Biochemist: What surface does this nanobody cover on its target, the (S)-ureidoglycine aminohydrolase cupin domain-containing protein from Pseudomonadota? I number both chains sequentially, without an antibody scheme.

Target: MTIQKFADVTTAELPSLDLPGIDALMKDFATQGTSGAPITFGMFRMSSGEPLAYDYEFDEYKLVLEGEIDVKDESGTTTTFTTGDVIQFAKGDKVVFSSASTGLAFYVAQR

Starting nanobody: DVQLQASGGGSVQAGGSLRLSCVASQNIFSNYVVGWYRQVPGSQRERVALIYSDKTWYAGSVEGRFTISRDNAKNSIYLQMNNLKPEDSAVYYCRASLGSDYWGQGTQVTVSS

Here is the predicted structure of the unmutated complex.
């Protein structure tokens, strides 16, 4: 194990999920750790458009770096997260992402 | 690394059917955006059919004729192609994407008039 730098991740171009009507960009930058406890970090941008449904099969934290990301849970409650907010997702959570404008988040996931 | 293996292409007359298969080396299809793209020489790959979460999407040119399905127990997705037309001729690629992007090697579909 060595210290490594991943420069400029907050301004990197992010590829589209390429889902019609859904404006979501996402890139995993690195996975660390081997069998049993992998950890991946990346960047996610959700913008206005059709919402993105997602079923979590792993634990994850997202830190919102700019803008706003809305998350609707299974109860139908939508919470808005803005710059500086952290979102916790647990394995088994079913959520819907949206944004009234655009929001950028750094994430770390156990996968 | 994850590998996707596409198969099931071939030659068929217009009006015929083919079923494409894509097998992943690891269990990734349950959470990823997965689907089929196609490409003719000189053009960009175009979306054909997608599955994400419990939703499907089809290009207008294939809707009603093609059906995508997923079998997570076999780490596989399929594309049932019915009533094939010459304009469906292309190399078909399977794809799985969630922050990381995986493509199959492609399988040729040729539909003769």
């Amino acid at each position: 194990m060595t210290i490594q730098k991943f420069a400029d991740v907050t301004t990197a171009e992010l590829p589209s999920l390429d889902l019609p009507g859904i404006d979501a960009l996402m890139k995993d930058f690195a996975t660390q750790g081997t069998s049993g406890a992998p950890i991946t970090f990346g960047m996610f941008r959700m913008s206005s458009g059709e919402p993105l449904a997602y079923d979590y099969e792993f634990d994850e934290y997202k830190l919102v770096l700019e803008g706003e990301i809305d998350v609707k849970d299974e109860s139908g409650t939508t919470t808005t997260f803005t710059t500086g907010d952290v979102i916790q997702f647990a394995k088994g959570d079913k959520v819907v992402f949206s944004s009234a404008s655009t929001g950028l988040a750094f994430y770390v996931a156990q996968r | 690394d994850v590998q996707l293996q596409a198969s099931g292409g071939g030659s068929v007359q217009a009006g015929g059917s083919l079923r494409l298969s894509c097998v992943a080396s690891q269990n990734i299809f349950s959470n990823y955006v997965v689907g089929w793209y196609r490409q003719v020489p000189g053009s960009q790959r175009e979306r054909v059919a997608l599955i994400y979460s419990d939703k499907t999407w089809y290009a207008g040119s294939v809707e009603g004729r093609f059906t995508i399905s997923r079998d997570n127990a076999k780490n596989s997705i399929y594309l049932q192609m019915n009533n094939l037309k010459p304009e469906d001729s292309a190399v078909y690629y399977c794809r799985a994407s969630l922050g990381s992007d995986y493509w199959g090697q492609g399988t040729q579909v040729t539909v003769s008039s």

Structural biologist: It covers a loop, S16 to I22, and the stretches M26 to D28 and L52 to F58, which mix hydrophobic and acidic side chains. All structures here, and all verdicts on binding, are computed rather than measured.

Biochemist: Each step modifies the working design, the best nanobody so far. Should I expect N31→D in CDR1 to change binding?

Structural biologist: Predicted binding stays about the same. Aspartate still touches target E57, now with a like charge, and binder S30 loses its hydrogen bond there, apparently at little cost. We keep asparagine.

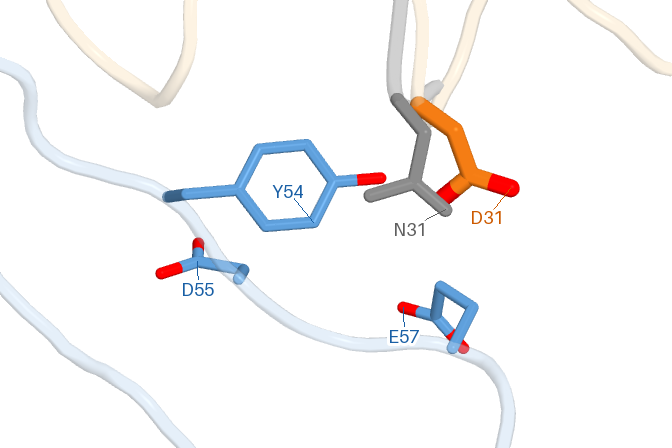
N31→D near target Y54, D55 and E57, with the old side chain gray, the new one orange and target residues blue. Throughout, dashed lines are the polar contacts of just the one model drawn; a bond that most other predictions lack is treated as absent in the text.

Biochemist: Does S97→Q + L98→Q + G99→T in CDR3 gain or lose affinity?

Structural biologist: It loses predicted affinity. Q97 and T99 hydrogen-bond to target S16 and D28, but leucine's packing against target M26 and Y54 goes, as does glycine's backbone bond to D28. The new polar contacts seem not to compensate.

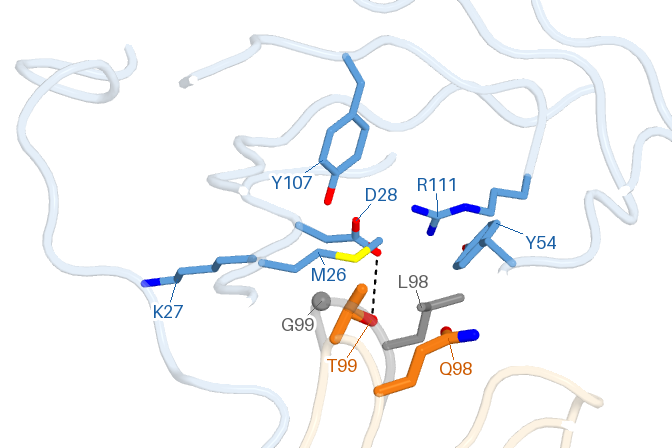
G99→T and L98→Q near target M26, D28 and Y54.

Biochemist: Is S97→P tolerated?

Structural biologist: No, predicted affinity falls. Serine only grazed target L17, but with proline the nanobody shifts, and binder L98 leaves target M26. Proline's constrained backbone may reshape CDR3.

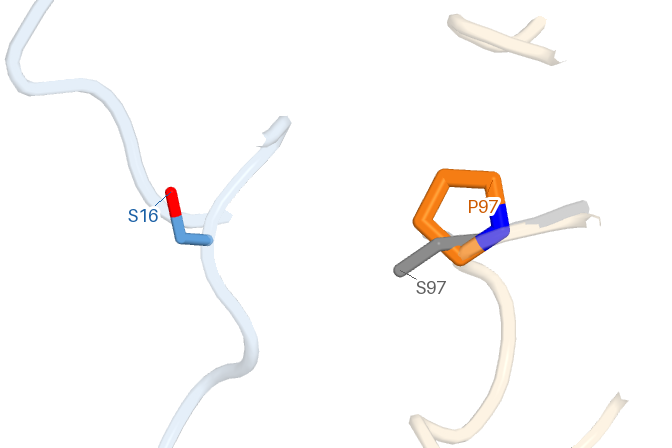
S97→P near target S16, with the old binder overlaid on the new pose.

Biochemist: Would L98→N + G99→D + S100→R alter binding?

Structural biologist: Yes, the prediction is much worse. No reliable pose emerges, so I cannot describe new contacts. The original residues held target M26, Y54 and D28, and any replacement could be responsible.

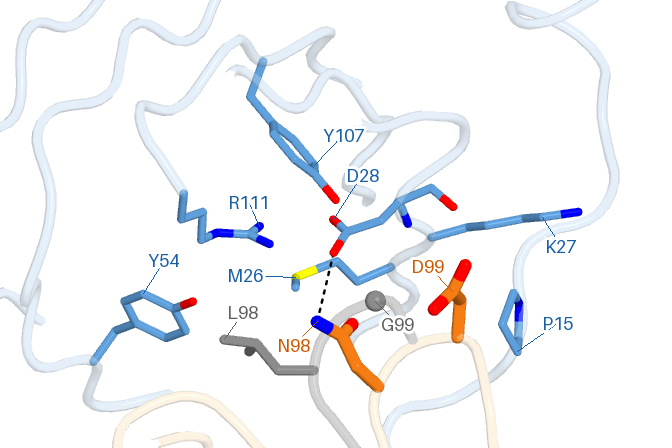
G99→D and L98→N near target M26, D28 and Y54.

Biochemist: Does S97→A strengthen or weaken binding?

Structural biologist: Neither, computationally. Alanine makes no lasting contact, so serine's brush with target L17 seems dispensable. Binder R95 also loses its salt bridge to target D18, without evident penalty. Serine stays.

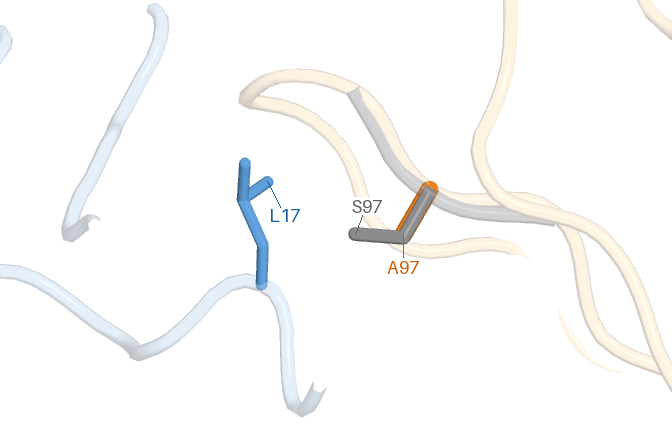
S97→A near target L17.

Biochemist: Can the interface accept Y52→D + R95→K + G99→N?

Structural biologist: No, predicted binding drops sharply, and the placement is uncertain. Tyrosine in CDR2 lay against target L19 and L52, arginine paired with D18, and glycine bonded to D28. Their contributions cannot be separated here.

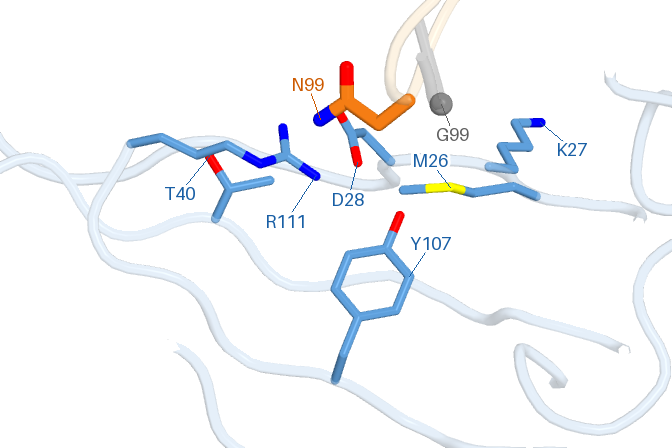
G99→N overlaid on the earlier pose, near target M26, K27 and D28.

Biochemist: Should I expect G99→S alone to leave binding intact?

Structural biologist: Expect a large loss, again without a trustworthy pose. Glycine's backbone hydrogen-bonded to that of target D28, and its flexibility or small size probably favors that approach. Still, the earlier variant containing T99 did dock, so a side chain is not impossible.

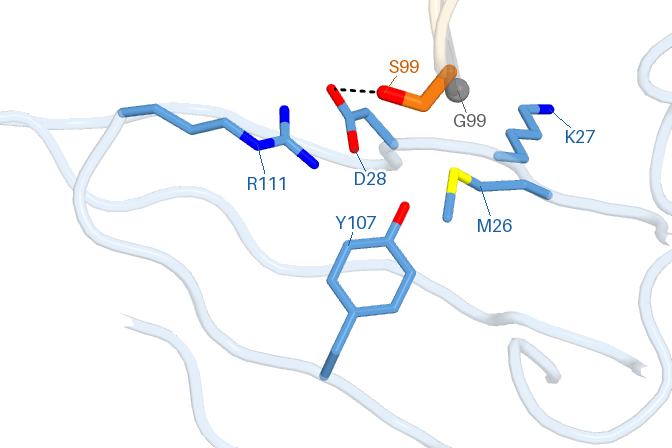
G99→S near target M26, K27 and D28.

Biochemist: Which way does affinity go with Y52→E + S53→R + L98→F?

Structural biologist: Far down, in the prediction. R53 gains a salt bridge to target D55, and F98 retains M26 and Y54. Glutamate, however, loses target L52 and puts charge against L19, a plausible but unisolated cause.

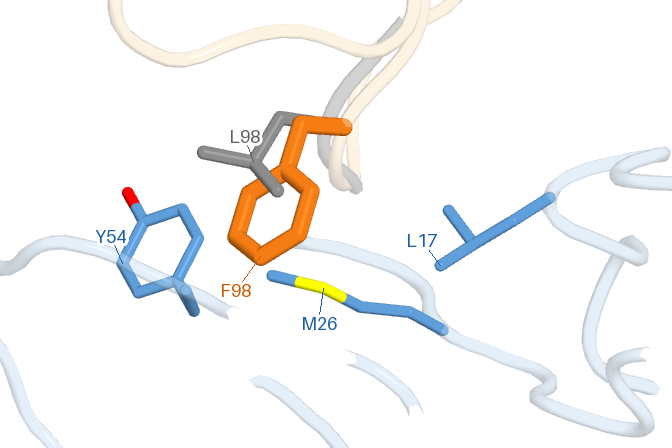
L98→F near target L17, M26 and Y54.

Biochemist: Is S100→W accommodated?

Structural biologist: No, modelled affinity declines. Tryptophan rests against target D28 and F29, giving up serine's hydrogen bond to D28. A bulky ring may suit this acidic spot poorly.

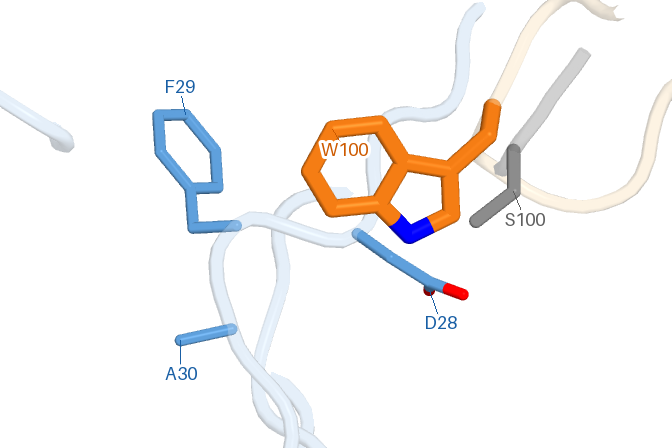
S100→W near target D28, F29 and A30.

Biochemist: Does Y52→D by itself change binding?

Structural biologist: Yes, for the worse, as predicted. Aspartate still touches target L19 but loses L52. I infer that these leucines prefer a large ring to a carboxylate, which is costly to remove from water.

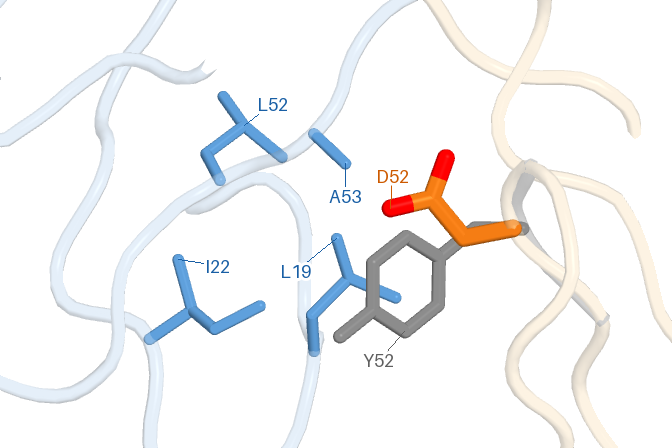
Y52→D near target L19, I22, L52 and A53.

Biochemist: Does L98→F alone gain or lose affinity?

Structural biologist: It gains predicted affinity and becomes the working design. Phenylalanine keeps leucine's contacts with target M26 and Y54 and adds L17, probably filling this hydrophobic patch better. The earlier loss with F98 therefore likely came from the accompanying replacements.

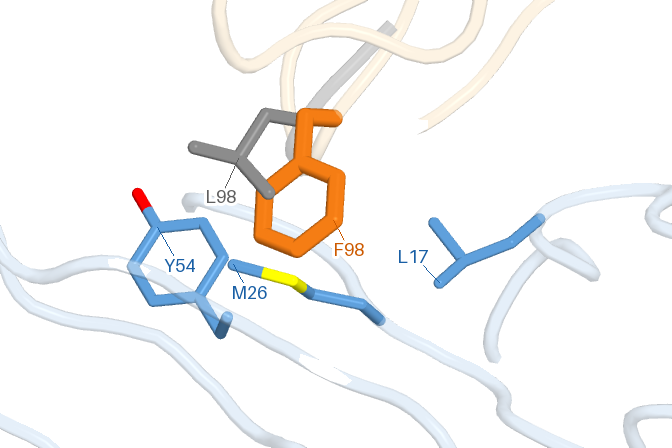
L98→F near target L17, M26 and Y54.

Biochemist: Is N31→G + Y52→R + F98→Y tolerated?

Structural biologist: No, computed affinity falls steeply. Glycine abandons asparagine's hydrogen bonds to target D55 and E57, and arginine loses L19 and L52. Y98 hydrogen-bonds to target Y54 but leaves L17 and M26. Lost hydrophobic contact may be the common thread.

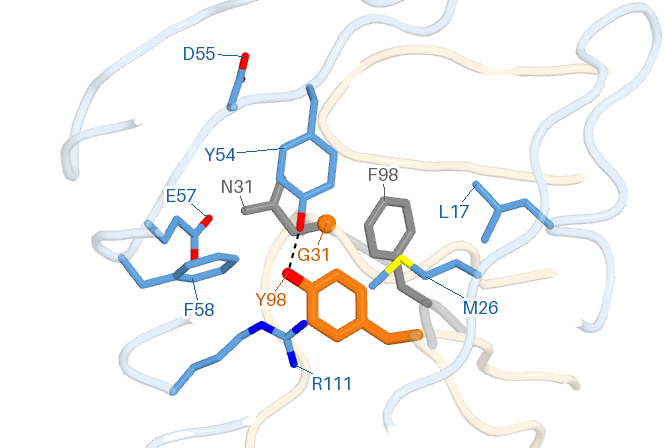
F98→Y and N31→G near target M26, Y54, D55 and E57.

Biochemist: What should I expect from V33→P + Y52→L + W57→Y?

Structural biologist: Weaker predicted binding. P33 still meets target L19, and Y57 keeps L19 and P20. Leucine only skims the surface tyrosine covered and loses its hydrogen bond to target A53, so hydrophobicity alone may not suffice.

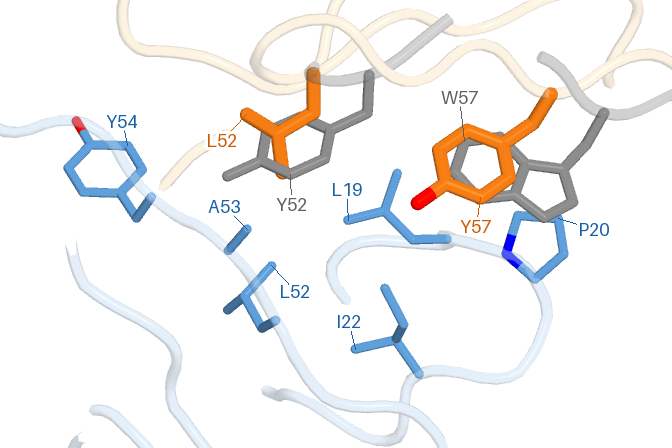
Y52→L and W57→Y near target L19, P20, L52 and A53.

Biochemist: Does S100→K raise or lower affinity?

Structural biologist: Neither, in the model. Lysine trades serine's hydrogen bond for a salt bridge to target D28 and bonds to target T31, but approaches the target's positive R111. These effects may cancel, and serine stays.

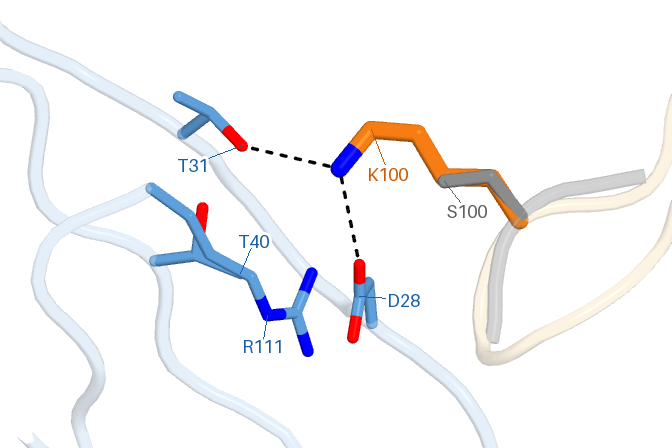
S100→K near target D28, T31 and R111.

Biochemist: Does affinity survive N31→K + Y52→F + F98→S?

Structural biologist: No, the predicted loss is large, and the nanobody shifts. F52 still contacts the target's leucines, but K31 gives up target D55 and E57, and S98 leaves M26 and Y54. The CDR3 hydrogen bonds to target D28 disappear too.

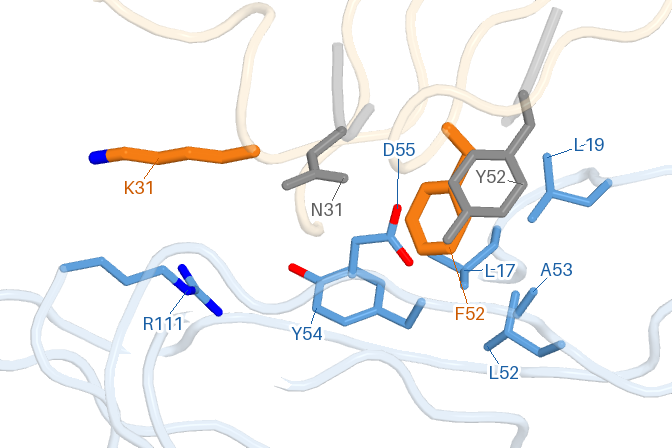
Y52→F and N31→K near target L19, L52, Y54 and R111.

Biochemist: Would Y52→D + R95→Q + G99→A leave binding intact?

Structural biologist: Predicted binding is far worse, with no dependable pose. Replacing Y52 or G99 was already costly alone, so this says little about R95 and its salt bridge to target D18.

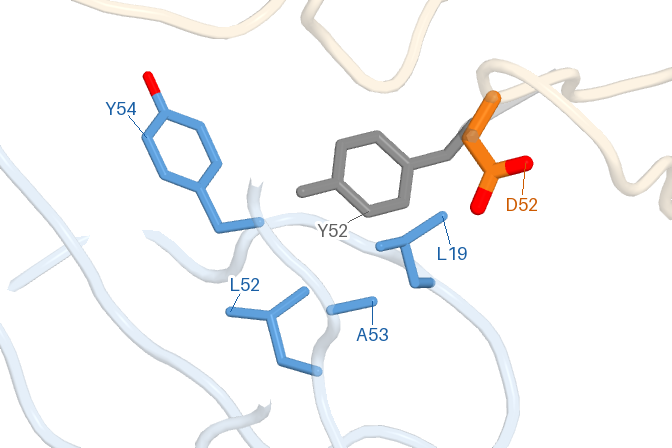
Y52→D overlaid on the earlier pose, near target L19, L52 and A53.

Biochemist: Does N31→I + S97→V + S100→T gain or lose affinity?

Structural biologist: It gains, by prediction, and all three enter the working design. I31 exchanges asparagine's polar contacts for packing against target F58 and a backbone hydrogen bond to Y54. V97 reaches target L17, which serine did not hold, while T100 scarcely meets D28. Added hydrophobic contact may explain the gain, but no replacement can take individual credit.

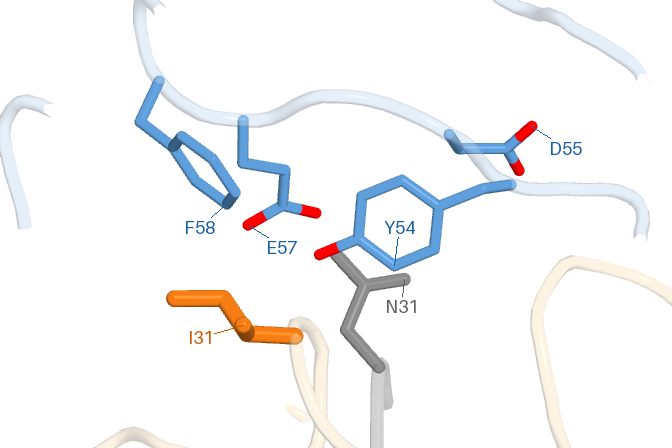
N31→I near target Y54, D55, E57 and F58.

Biochemist: Is V33→Y + S53→F + F98→I tolerated?

Structural biologist: No, predicted affinity plunges, and the nanobody docks differently. Y33 extends beyond target L19 to I22, L52 and A53, F53 loses serine's hydrogen bond to target D55, and I98 moves from the M26 patch to D55 and E57. The larger rings may not fit the previous arrangement.

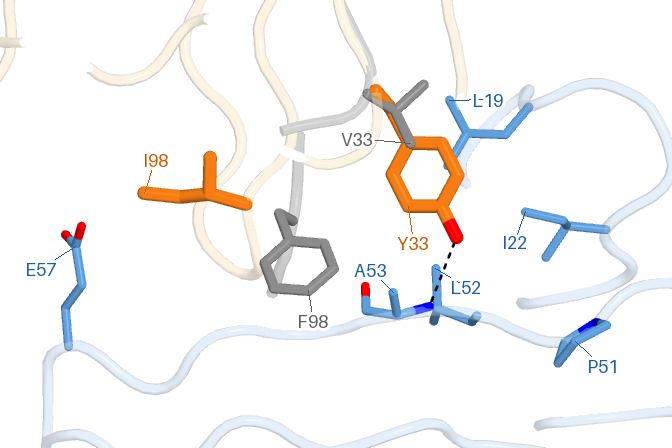
F98→I and V33→Y near target L19, L52 and E57, with the old binder overlaid on the new pose.

Biochemist: Should I expect F98→L to change binding now?

Structural biologist: Expect it to stay about level. Leucine keeps target M26 and Y54 but loses F58 and R111. Phenylalanine's advantage seems to depend on context, perhaps because V97 now covers target L17. We retain F98.

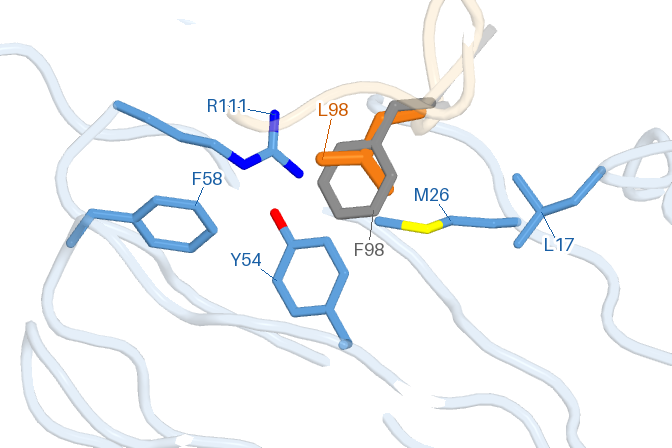
F98→L near target M26, Y54, F58 and R111.

Biochemist: Which design is best overall?

Structural biologist: The one with N31→I + S97→V + L98→F + S100→T. It is predicted to bind far better than the start, with a confidently modelled interface.

Final nanobody: DVQLQASGGGSVQAGGSLRLSCVASQNIFSIYVVGWYRQVPGSQRERVALIYSDKTWYAGSVEGRFTISRDNAKNSIYLQMNNLKPEDSAVYYCRAVFGTDYWGQGTQVTVSS

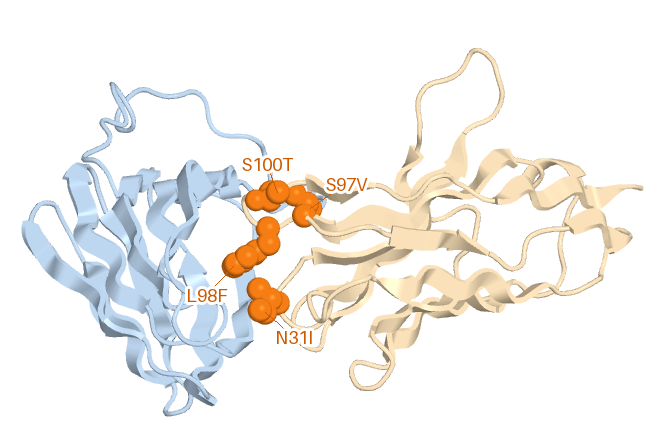
The final complex, with the target pale blue, the binder pale orange and side chains that differ from the start as orange spheres.

Biochemist: So what does this target want from a binder?

Structural biologist: The predictions favor hydrophobic coverage bordered by polar contacts. On the binder, they favor tyrosine at 52 against target L19 and I22, phenylalanine or leucine at 98 against target M26 and Y54, and glycine at 99 for the backbone bond to target D28. Isoleucine at 31 and valine at 97, meeting target F58 and L17, are supported only together with T100.

Binder V33 and W57 cover target L19 and P20, binder Y37, R47 and R95 engage target D18, and binder S30 and S53 bond to target E57 and D55, though none was tested alone. Position 100 accepts serine, threonine or lysine.

The predictions argue against charge at 52, proline at 97, replacing glycine at 99 and tryptophan at 100. Polar residues at 98 also fared poorly, though always alongside other replacements.